# Shaping a nanobody against a UPF0235 protein

The target was K1000chlam4_01067, a UPF0235 protein from Chlamydiota; the sequence used may represent one domain of it.

Target sequence: MLRQTDQGIILSIKVIPKASQNKIVGWEEEFLKIRVAAPPDKGAANRELIRFLARELEIPQREVIILKGETSRKKEILLPTYIAQKIP

The site combined strand residues (L2, Q4, I9, L11, I24, W27, L32), helical residues (L53, E56, L57, Y82, I83, A84) and loop residues (E58, I59, Q85, K86, I87). The binder was a nanobody of 116 residues, whose starting version could not be placed reliably on the target.

Starting binder: EVQLVESGGGLVQAGGSLGLSCSASGLTLIFAITGWYRQAPGKQREFVARIRVFGSTYYADTVKGRFTISRDNAKNTVYLQMNSLKPEDTAVYYCSSARIRSPPYWGQGTLVTVSS

Backbone model:
């Protein structure tokens, strides 16, 4: 699920760790499924997830914030509002 | 290297339907702004449809209600479903995609011919 808030855009994701490569799989209900190329250690998976999303969106890593689910495969990610802005 | 490859063009009768595909490599389309543009012989390239990061869509007035842009994230492919085609829709159709802060990449184009 993607929703706008006063603080930015919240993206609901489901992480699949231990993948051979980082990949956006697609939507499953309200969750964007993302394969993450990291060991099962949740700290490593979170760091790689942030790096991957930041690279894909061309935004600084510091602007990709895990709001909820730090230790869970189901996470809420805060993203800056400008990524949803209309571009001509 | 980023590549965008259009397919699905061809000859179709007026009133018919045709689906175009744009497959991407080197670029994840869900995090990009991807669209379709077209150029008829002797005319300037014009906007047709756009799908933005996370799925919002926009259409040129000339195609609203007839064309639908969509994306399959697993296949990293954007589609343009064209219904109720008119001879005026005859053009080379180009896929274009860009990350938020980058200039767009362009495909080679696919020809759509609508006969009366």
């Amino acid at each position: 699920m993607l929703r706008q808030t006063d603080q930015g855009i919240i993206l609901s994701i489901k992480v699949i760790p231990k993948a051979s490569q980082n990949k956006i799989v697609g939507w499953e209900e309200e969750f964007l499924k993302i394969r993450v190329a990291a060991p099962p250690d949740k700290g490593a998976a979170n760091r790689e997830l942030i790096r991957f999303l930041a690279r894909e969106l061309e935004i600084p890593q510091r602007e990709v914030i895990i709001l909820k689910g730090e230790t869970s495969r189901k996470k809420e990610i805060l993203l800056p509002t400008y990524i949803a802005q209309k571009i001509p | 290297e980023v590549q965008l490859v259009e397919s699905g063009g061809g000859l179709v009768q007026a009133g018919g339907s045709l689906g175009l595909s744009c497959s991407a490599s080197g670029l994840t389309l869900i995090f990009a702004i991807t669209g379709w543009y077209r150029q008829a012989p002797g005319k300037q390239r014009e906007f047709v449809a756009r799908i933005r990061v996370f799925g919002s869509t926009y259409y040129a007035d000339t195609v609203k209600g007839r064309f639908t842009i969509s994306r399959d994230n697993a296949k990293n492919t954007v589609y343009l479903q064209m219904n109720s085609l008119k001879p005026e829709d005859t053009a080379v159709y180009y896929c274009s995609s860009a990350r938020i802060r980058s200039p767009p990449y362009w495909g080679q184009g696919t020809l759509v011919t609508v006969s009366s």

All structures and effects on binding came from computer prediction, not measurement. Each mutant was built from, and compared with, the best design so far, called the reference. Numbering runs sequentially along each chain rather than by an antibody scheme, and mutations always belong to the binder.

## The three loops and the target's C-terminal end

With I33->F in CDR1, predicted binding moved upward relative to the starting design. The binder now had a defined position, with F33 lying against the target's A84, Q85 and K86. A flat ring can cover a small residue and the nonpolar stems of its neighbors, which may have helped seat the loop. F33 was carried forward.

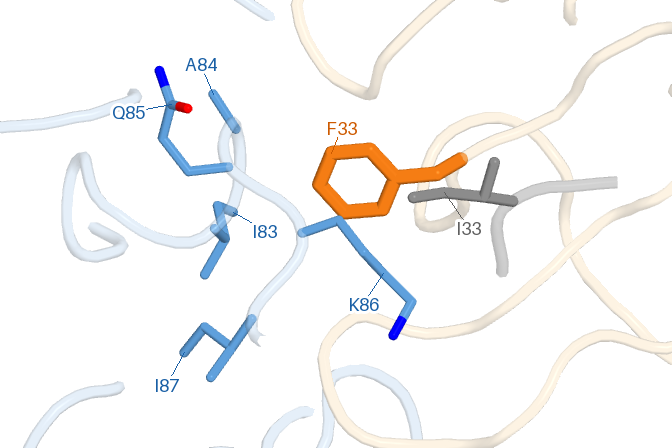
I33->F beside the target's A84, Q85 and K86, with the old side chain in gray, the new one in orange and target residues in blue. Here and below, any dashes link polar atoms that lie close in one sampled model; the text goes by what most predictions agree on, which may be fewer bonds.

With R52->E in CDR2 and I100->L in CDR3, the binder was predicted to bind far more avidly. R52 had only grazed the target's A84, whereas E52 hydrogen-bonded to its Q85, a natural pairing of carboxylate and amide. L100 kept isoleucine's contacts with the target's Y82, I83 and I87 and its backbone bonds to K86 and I87, while adding packing against K86 and a backbone bond to E58. The binder's F31 also traded the target's L53 for I24. The gain could not be divided between the mutations from this mutant alone, and both entered the reference.

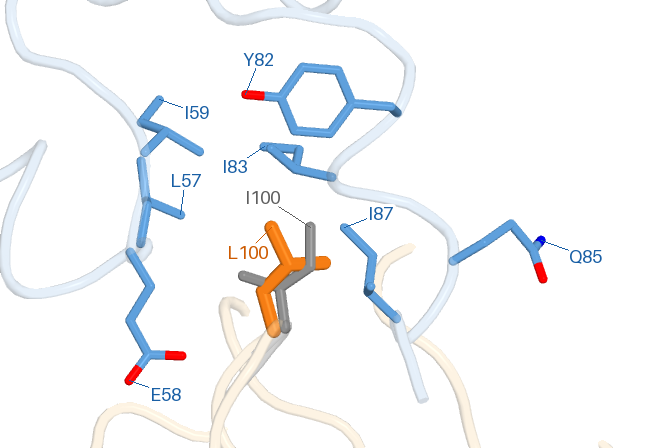
I100->L among the target's E58, Y82, I83 and I87.

For the binder carrying A98->R in CDR3, modelled association was strongly disfavored. Alanine had rested against the target's K86; arginine lay against I87 instead. The binder's F33 lost the target's A84 and Q85, and its F54 lost R3, although CDR1 gained contacts with L53 and E56. A long, positive side chain beside a lysine plausibly pushed the interface out of register. A98 stayed.

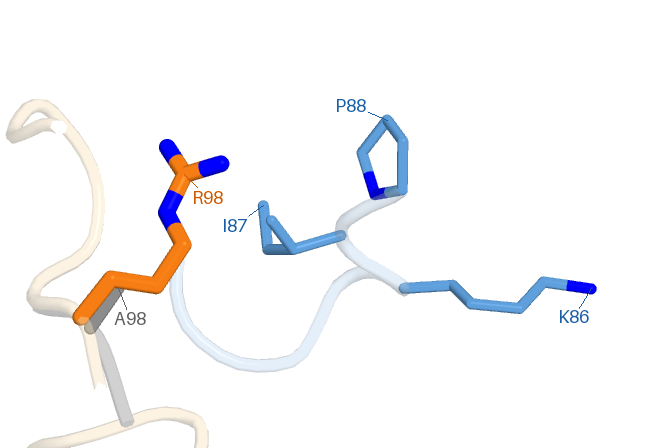
A98->R near the target's K86, I87 and P88.

## CDR1 and CDR2 along the strands and helices

After I30->F in CDR1, computed binding moved neither up nor down to any clear degree. Both side chains lay against the target's L2 and W27, and the binder's F31 regained L53. This nonpolar patch apparently accepted a ring without rewarding it, so I30 remained.

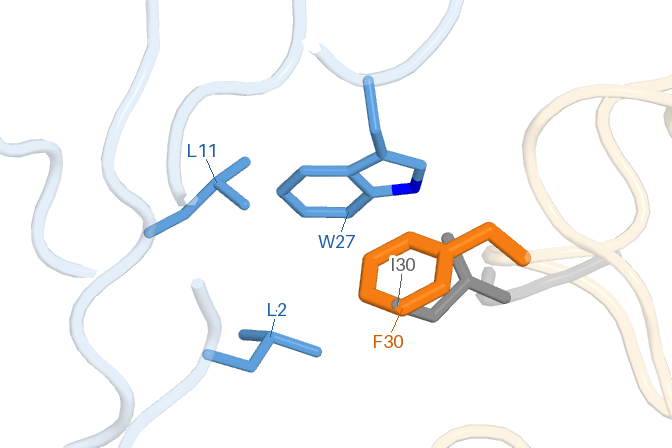
I30->F with the target's L2, L11 and W27.

With E52->L in CDR2, the binder was expected to bind much less avidly. Leucine could not make glutamate's hydrogen bond to the target's Q85 and merely brushed A84. In CDR3, A98 lost the target's K86, and L100 lost its backbone pairing with I87. E52 stayed, its polar tip apparently helping to hold even a different loop in place.

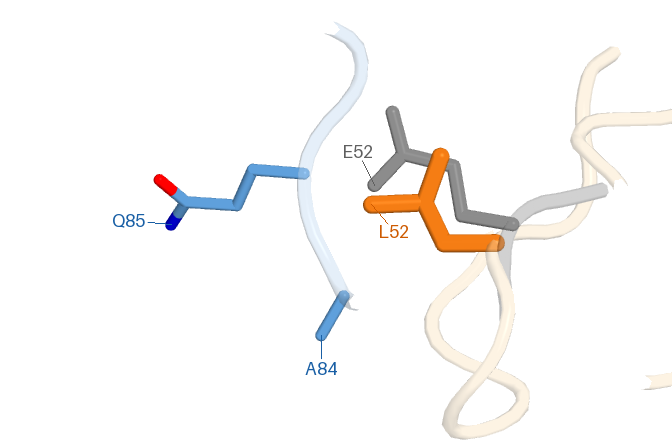
E52->L beside the target's A84 and Q85.

For the binder carrying F54->I in CDR2 and A98->I in CDR3, predicted association was heavily disfavored. F54 had spread over the target's L2, R3, Q4, I9 and A84; isoleucine reached only I9 and A84. I98 lacked alanine's contact with the target's K86 and found no lasting substitute. The binder's L100 lost its backbone bonds to K86 and I87 and its packing against I87, and a new salt bridge from the binder's R99 to the target's E58 did not compensate. Bulk at 98 was a plausible culprit, given the arginine result, but it was not isolated. Neither mutation was kept.

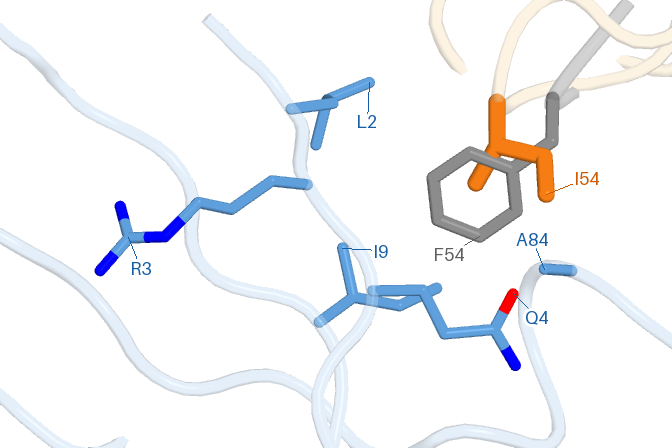
F54->I with the target's L2, R3, Q4, I9 and A84.

After F31->D in CDR1 and F54->V in CDR2, modelled binding moved sharply downward. The complex no longer had a dependable arrangement, so new contacts could not be read. In the reference, F31 had nestled among the target's L11, I24, L32 and L57, a poor environment for a charged carboxylate. Valine also offered less surface than F54 had spread over the strands and A84. Either change could have contributed, and both were discarded.

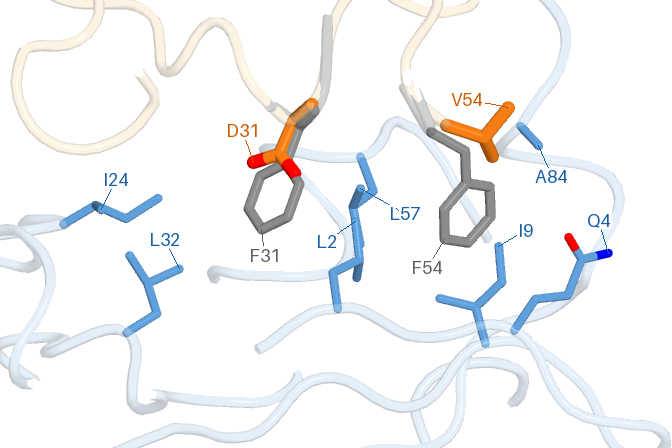
F54->V and F31->D, laid onto the earlier design's pose, with the target's L2, Q4, I9, I24, L32, L57 and A84.

With the CDR1 reversion F33->I, the binder was predicted to bind far less avidly. Of the ring's partners on the target, A84, Q85 and K86, isoleucine retained only K86. The binder's F31 exchanged the target's L32 for L53, and L100 lost its backbone bonds to K86 and I87. The ring, which stayed, thus seemed to support CDR3 as well as making its own contacts.

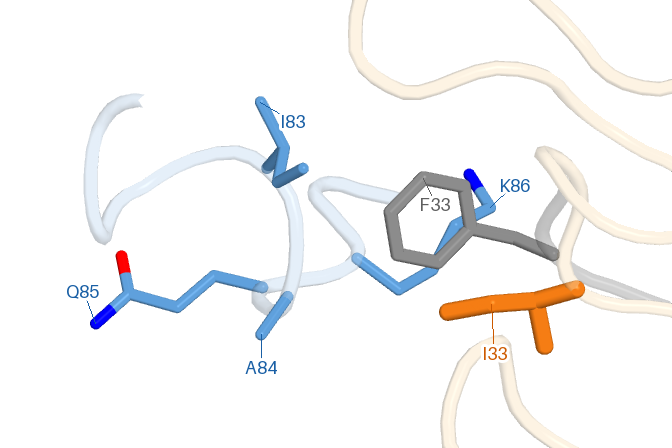
F33->I beside the target's I83, A84, Q85 and K86.

For the binder carrying F54->S in CDR2, computed association was about on par with the reference. Serine kept the target's A84 but gave up L2, R3, Q4 and I9. The contacts did not explain why this cost so little; touching many residues need not mean contributing much. F54 remained in the reference.

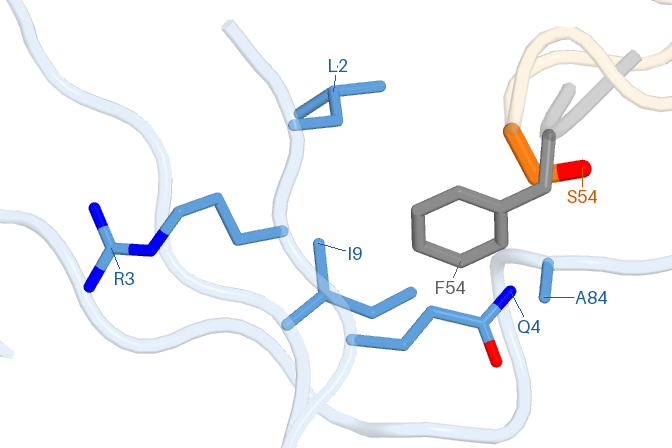
F54->S with the target's L2, R3, Q4, I9 and A84.

After V53->I and F54->L, both in CDR2, predicted binding moved upward. V53 had rested against the target's A84, while I53 only skimmed L2, I83 and A84. L54 kept the target's Q4, I9 and A84 and released L2 and R3, and the binder's F31 added the target's L53. The aliphatic pair may have let CDR1 settle more fully, but neither mutation could be credited alone. Both entered the reference.

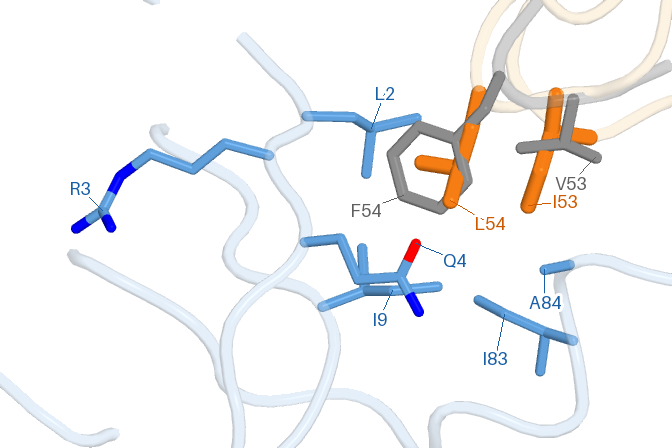
F54->L and V53->I with the target's L2, Q4, I9, I83 and A84.

## CDR3 at the loops and CDR1 at the nonpolar cluster

With L100->A and R101->K in CDR3, the binder was expected to bind much less avidly. Alanine kept the target's I83 and the backbone pairing with I87, but lost leucine's packing against Y82, K86 and I87 and its backbone bond to K86. R101 had lain against the target's E58 and I87 and hydrogen-bonded with E58; lysine touched Y82 and I87 instead. The binder's S102 lost its backbone bonds to E58 and K86, and CDR1 contacts shifted. Keeping the positive charge did not preserve this network, although the two mutations' effects were inseparable. Both were dropped.

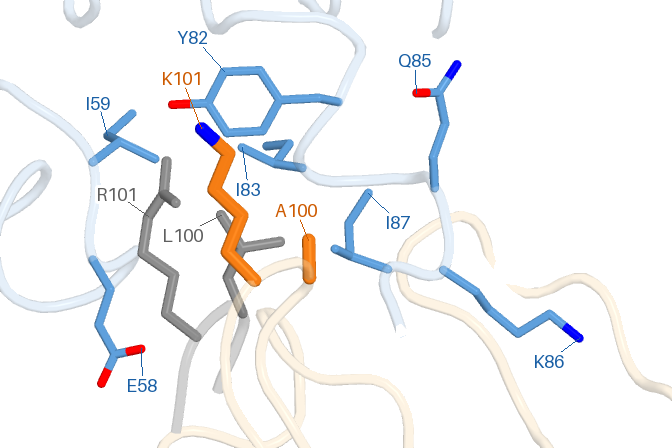
L100->A and R101->K among the target's E58, Y82, I83, K86 and I87.

For the binder carrying L29->F in CDR1 and A98->S in CDR3, modelled association was roughly level with the reference. Neither residue at 29 engaged the target consistently, and serine touched the target's K86 more faintly than alanine had. Its small size probably spared the interface the disruption seen with larger residues there. The reference stood.

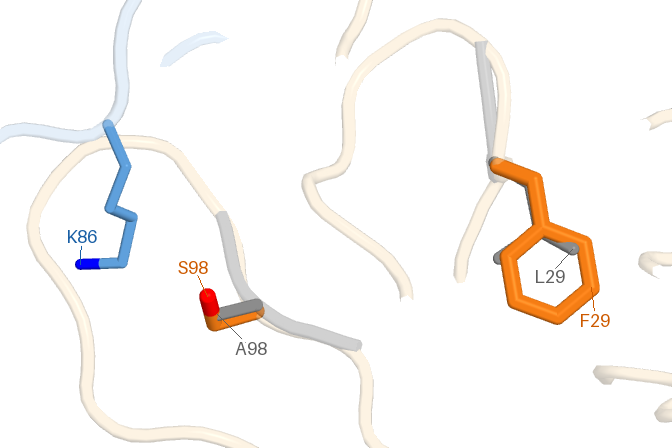
A98->S and L29->F, with the target's K86.

After F31->Y in CDR1, computed binding moved steeply downward. Phenylalanine had been surrounded by the target's L11, I24, L32, L53 and L57; with tyrosine, the binder could not be positioned with any certainty. The only addition was a hydroxyl, which presumably found neither room nor a hydrogen-bond partner among those side chains. F31 stayed.

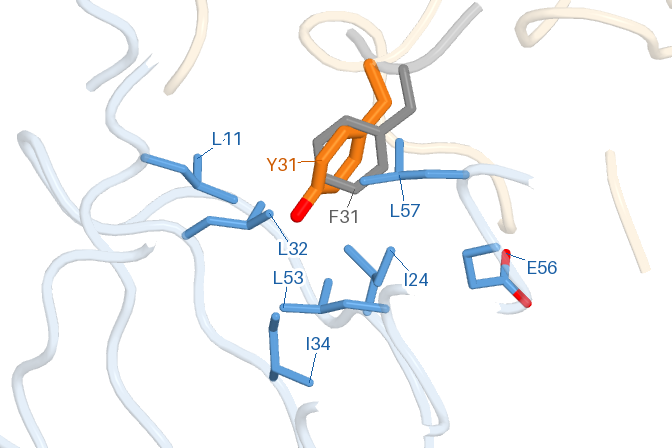
F31->Y among the target's L11, I24, L32, L53 and L57.

With F31->D alone, the binder was predicted to bind far less avidly. Again no reliable arrangement emerged. Aspartate removed the ring from the same nonpolar cluster and offered a charge that would be costly to bury. This mutation could therefore have accounted for the earlier result with F54->V by itself. It was not kept.

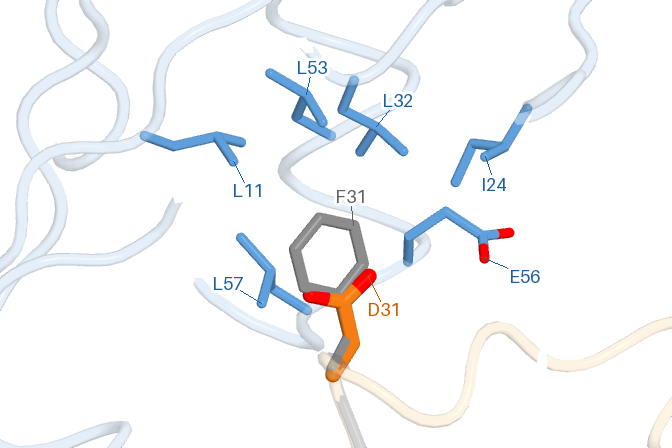
F31->D, laid onto the earlier design's pose, with the target's L11, I24, L32, L53 and L57.

## Around the target's A84 and K86

For the binder carrying F33->I in CDR1 and L54->F in CDR2, predicted association was strongly disfavored. I33 again kept only the target's K86, losing A84 and Q85, while F54 held I9 and A84 and exchanged Q4 for L2. In CDR3, A98 lost the target's K86, L100 its backbone pairing with I87, and R101 its packing against I87. The resemblance to F33->I alone pointed to position 33 as the likely main cause. Neither reversion was adopted.

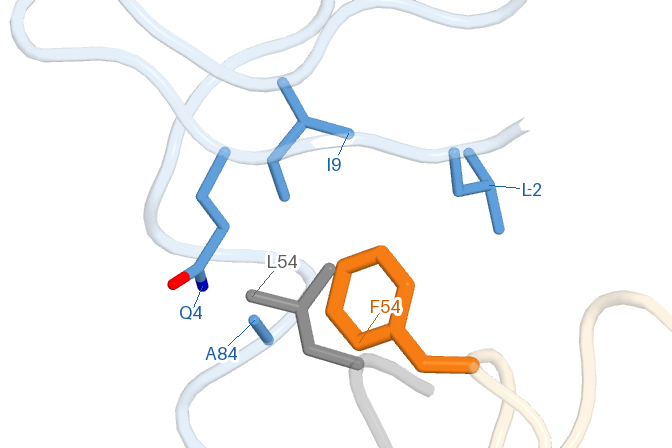
L54->F with the target's L2, Q4, I9 and A84.

After S56->K in CDR2 and A98->S in CDR3, modelled binding was essentially unmoved. Position 56 had no persistent target partner as either serine or lysine, so the added charge seemingly had little to act on. S98 again only grazed the target's K86, and the binder's L54 picked up L2. The reference was retained.

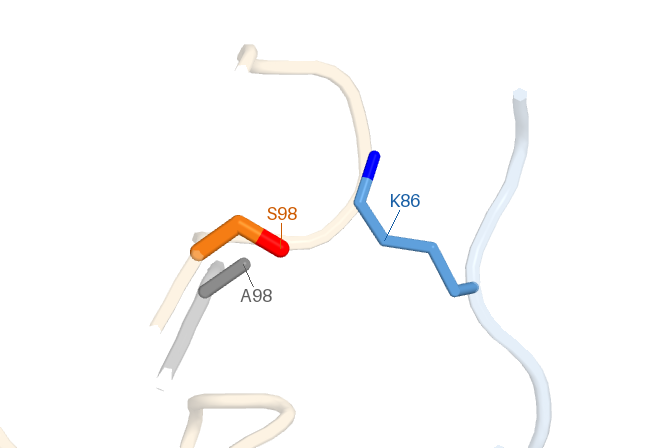
A98->S beside the target's K86.

With L54->Y in CDR2, the binder was expected to bind less avidly. Tyrosine lay against the target's R3 and Q4 and hydrogen-bonded to Q4, but gave up leucine's contacts with I9 and A84. Since serine had been tolerated, polarity alone was an unlikely cause; the long side chain may simply have fitted poorly near A84. L54 stayed.

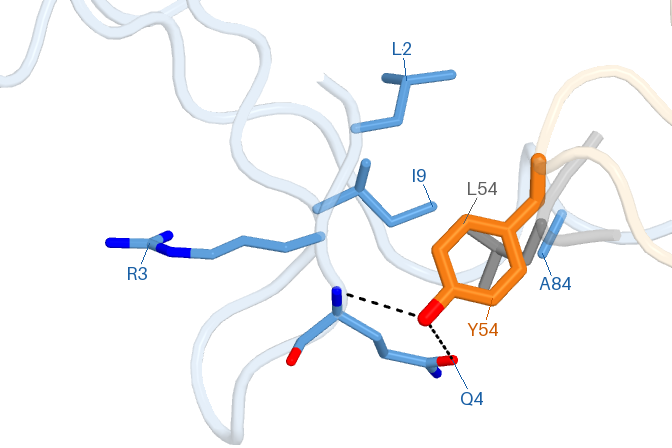
L54->Y with the target's R3, Q4, I9 and A84.

For the binder carrying L100->I in CDR3, computed association was disfavored. Isoleucine preserved both backbone bonds and the contacts with the target's Y82, I83 and I87, but leaned against E58 in place of K86. Branching nearer the backbone probably suited this space less well. L100 stayed, and the result suggested that it had supplied part of the earlier gain alongside R52->E.

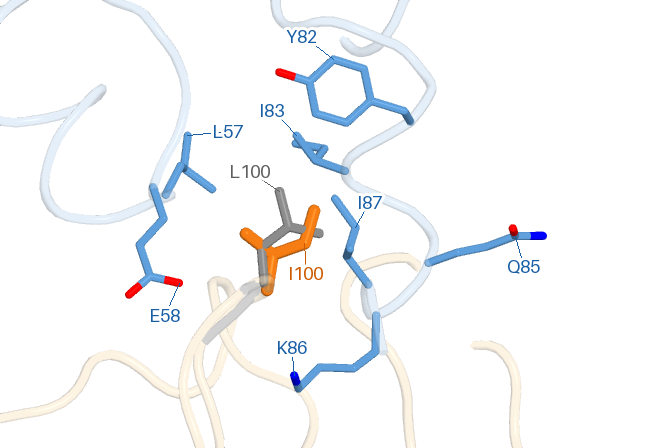
L100->I among the target's E58, Y82, I83, K86 and I87.

## What the target asked of a binder

The best design carried I33->F, R52->E, V53->I, F54->L and I100->L. Its predicted binding was far better than the start's, and its interface was modelled with confidence.

Final binder: EVQLVESGGGLVQAGGSLGLSCSASGLTLIFAFTGWYRQAPGKQREFVARIEILGSTYYADTVKGRFTISRDNAKNTVYLQMNSLKPEDTAVYYCSSARLRSPPYWGQGTLVTVSS

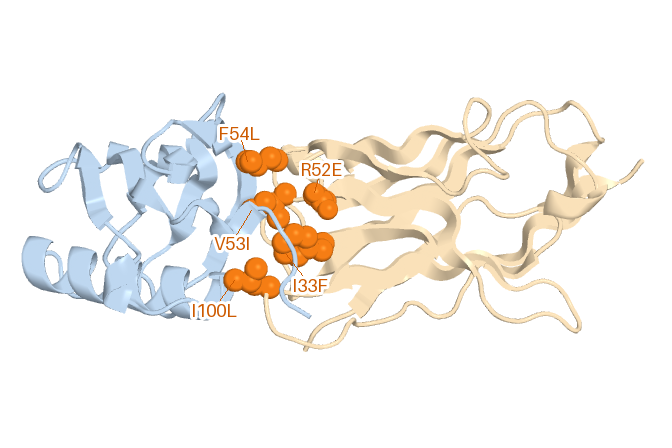
The whole final complex, with the target in pale blue, the binder in pale orange and side chains that differ from the start as orange spheres.

In CDR1, the predictions favored phenylalanine at 31, within the target's L11, I24, L32, L53 and L57, and at 33, across its A84, Q85 and K86. Position 30 accepted either isoleucine or phenylalanine against the target's L2 and W27, and framework residue N73 also contacted W27.

In CDR2, they favored glutamate at 52, although its bond to the target's Q85 was not among the final model's steady contacts, and the I53 and L54 pair near the target's A84. In CDR3, they favored a small residue at 98 and leucine at 100, with backbone bonds to the target's K86 and I87. The binder's R101 and S102 hydrogen-bonded with the target's E58, though neither was tested alone.

The predictions argued against a hydroxyl or charge at 31, isoleucine at 33, leucine at 52, tyrosine at 54, bulk at 98 and a shorter or differently branched side chain at 100. New polar bonds did not make up for disturbing the packing and the CDR3 backbone pairing.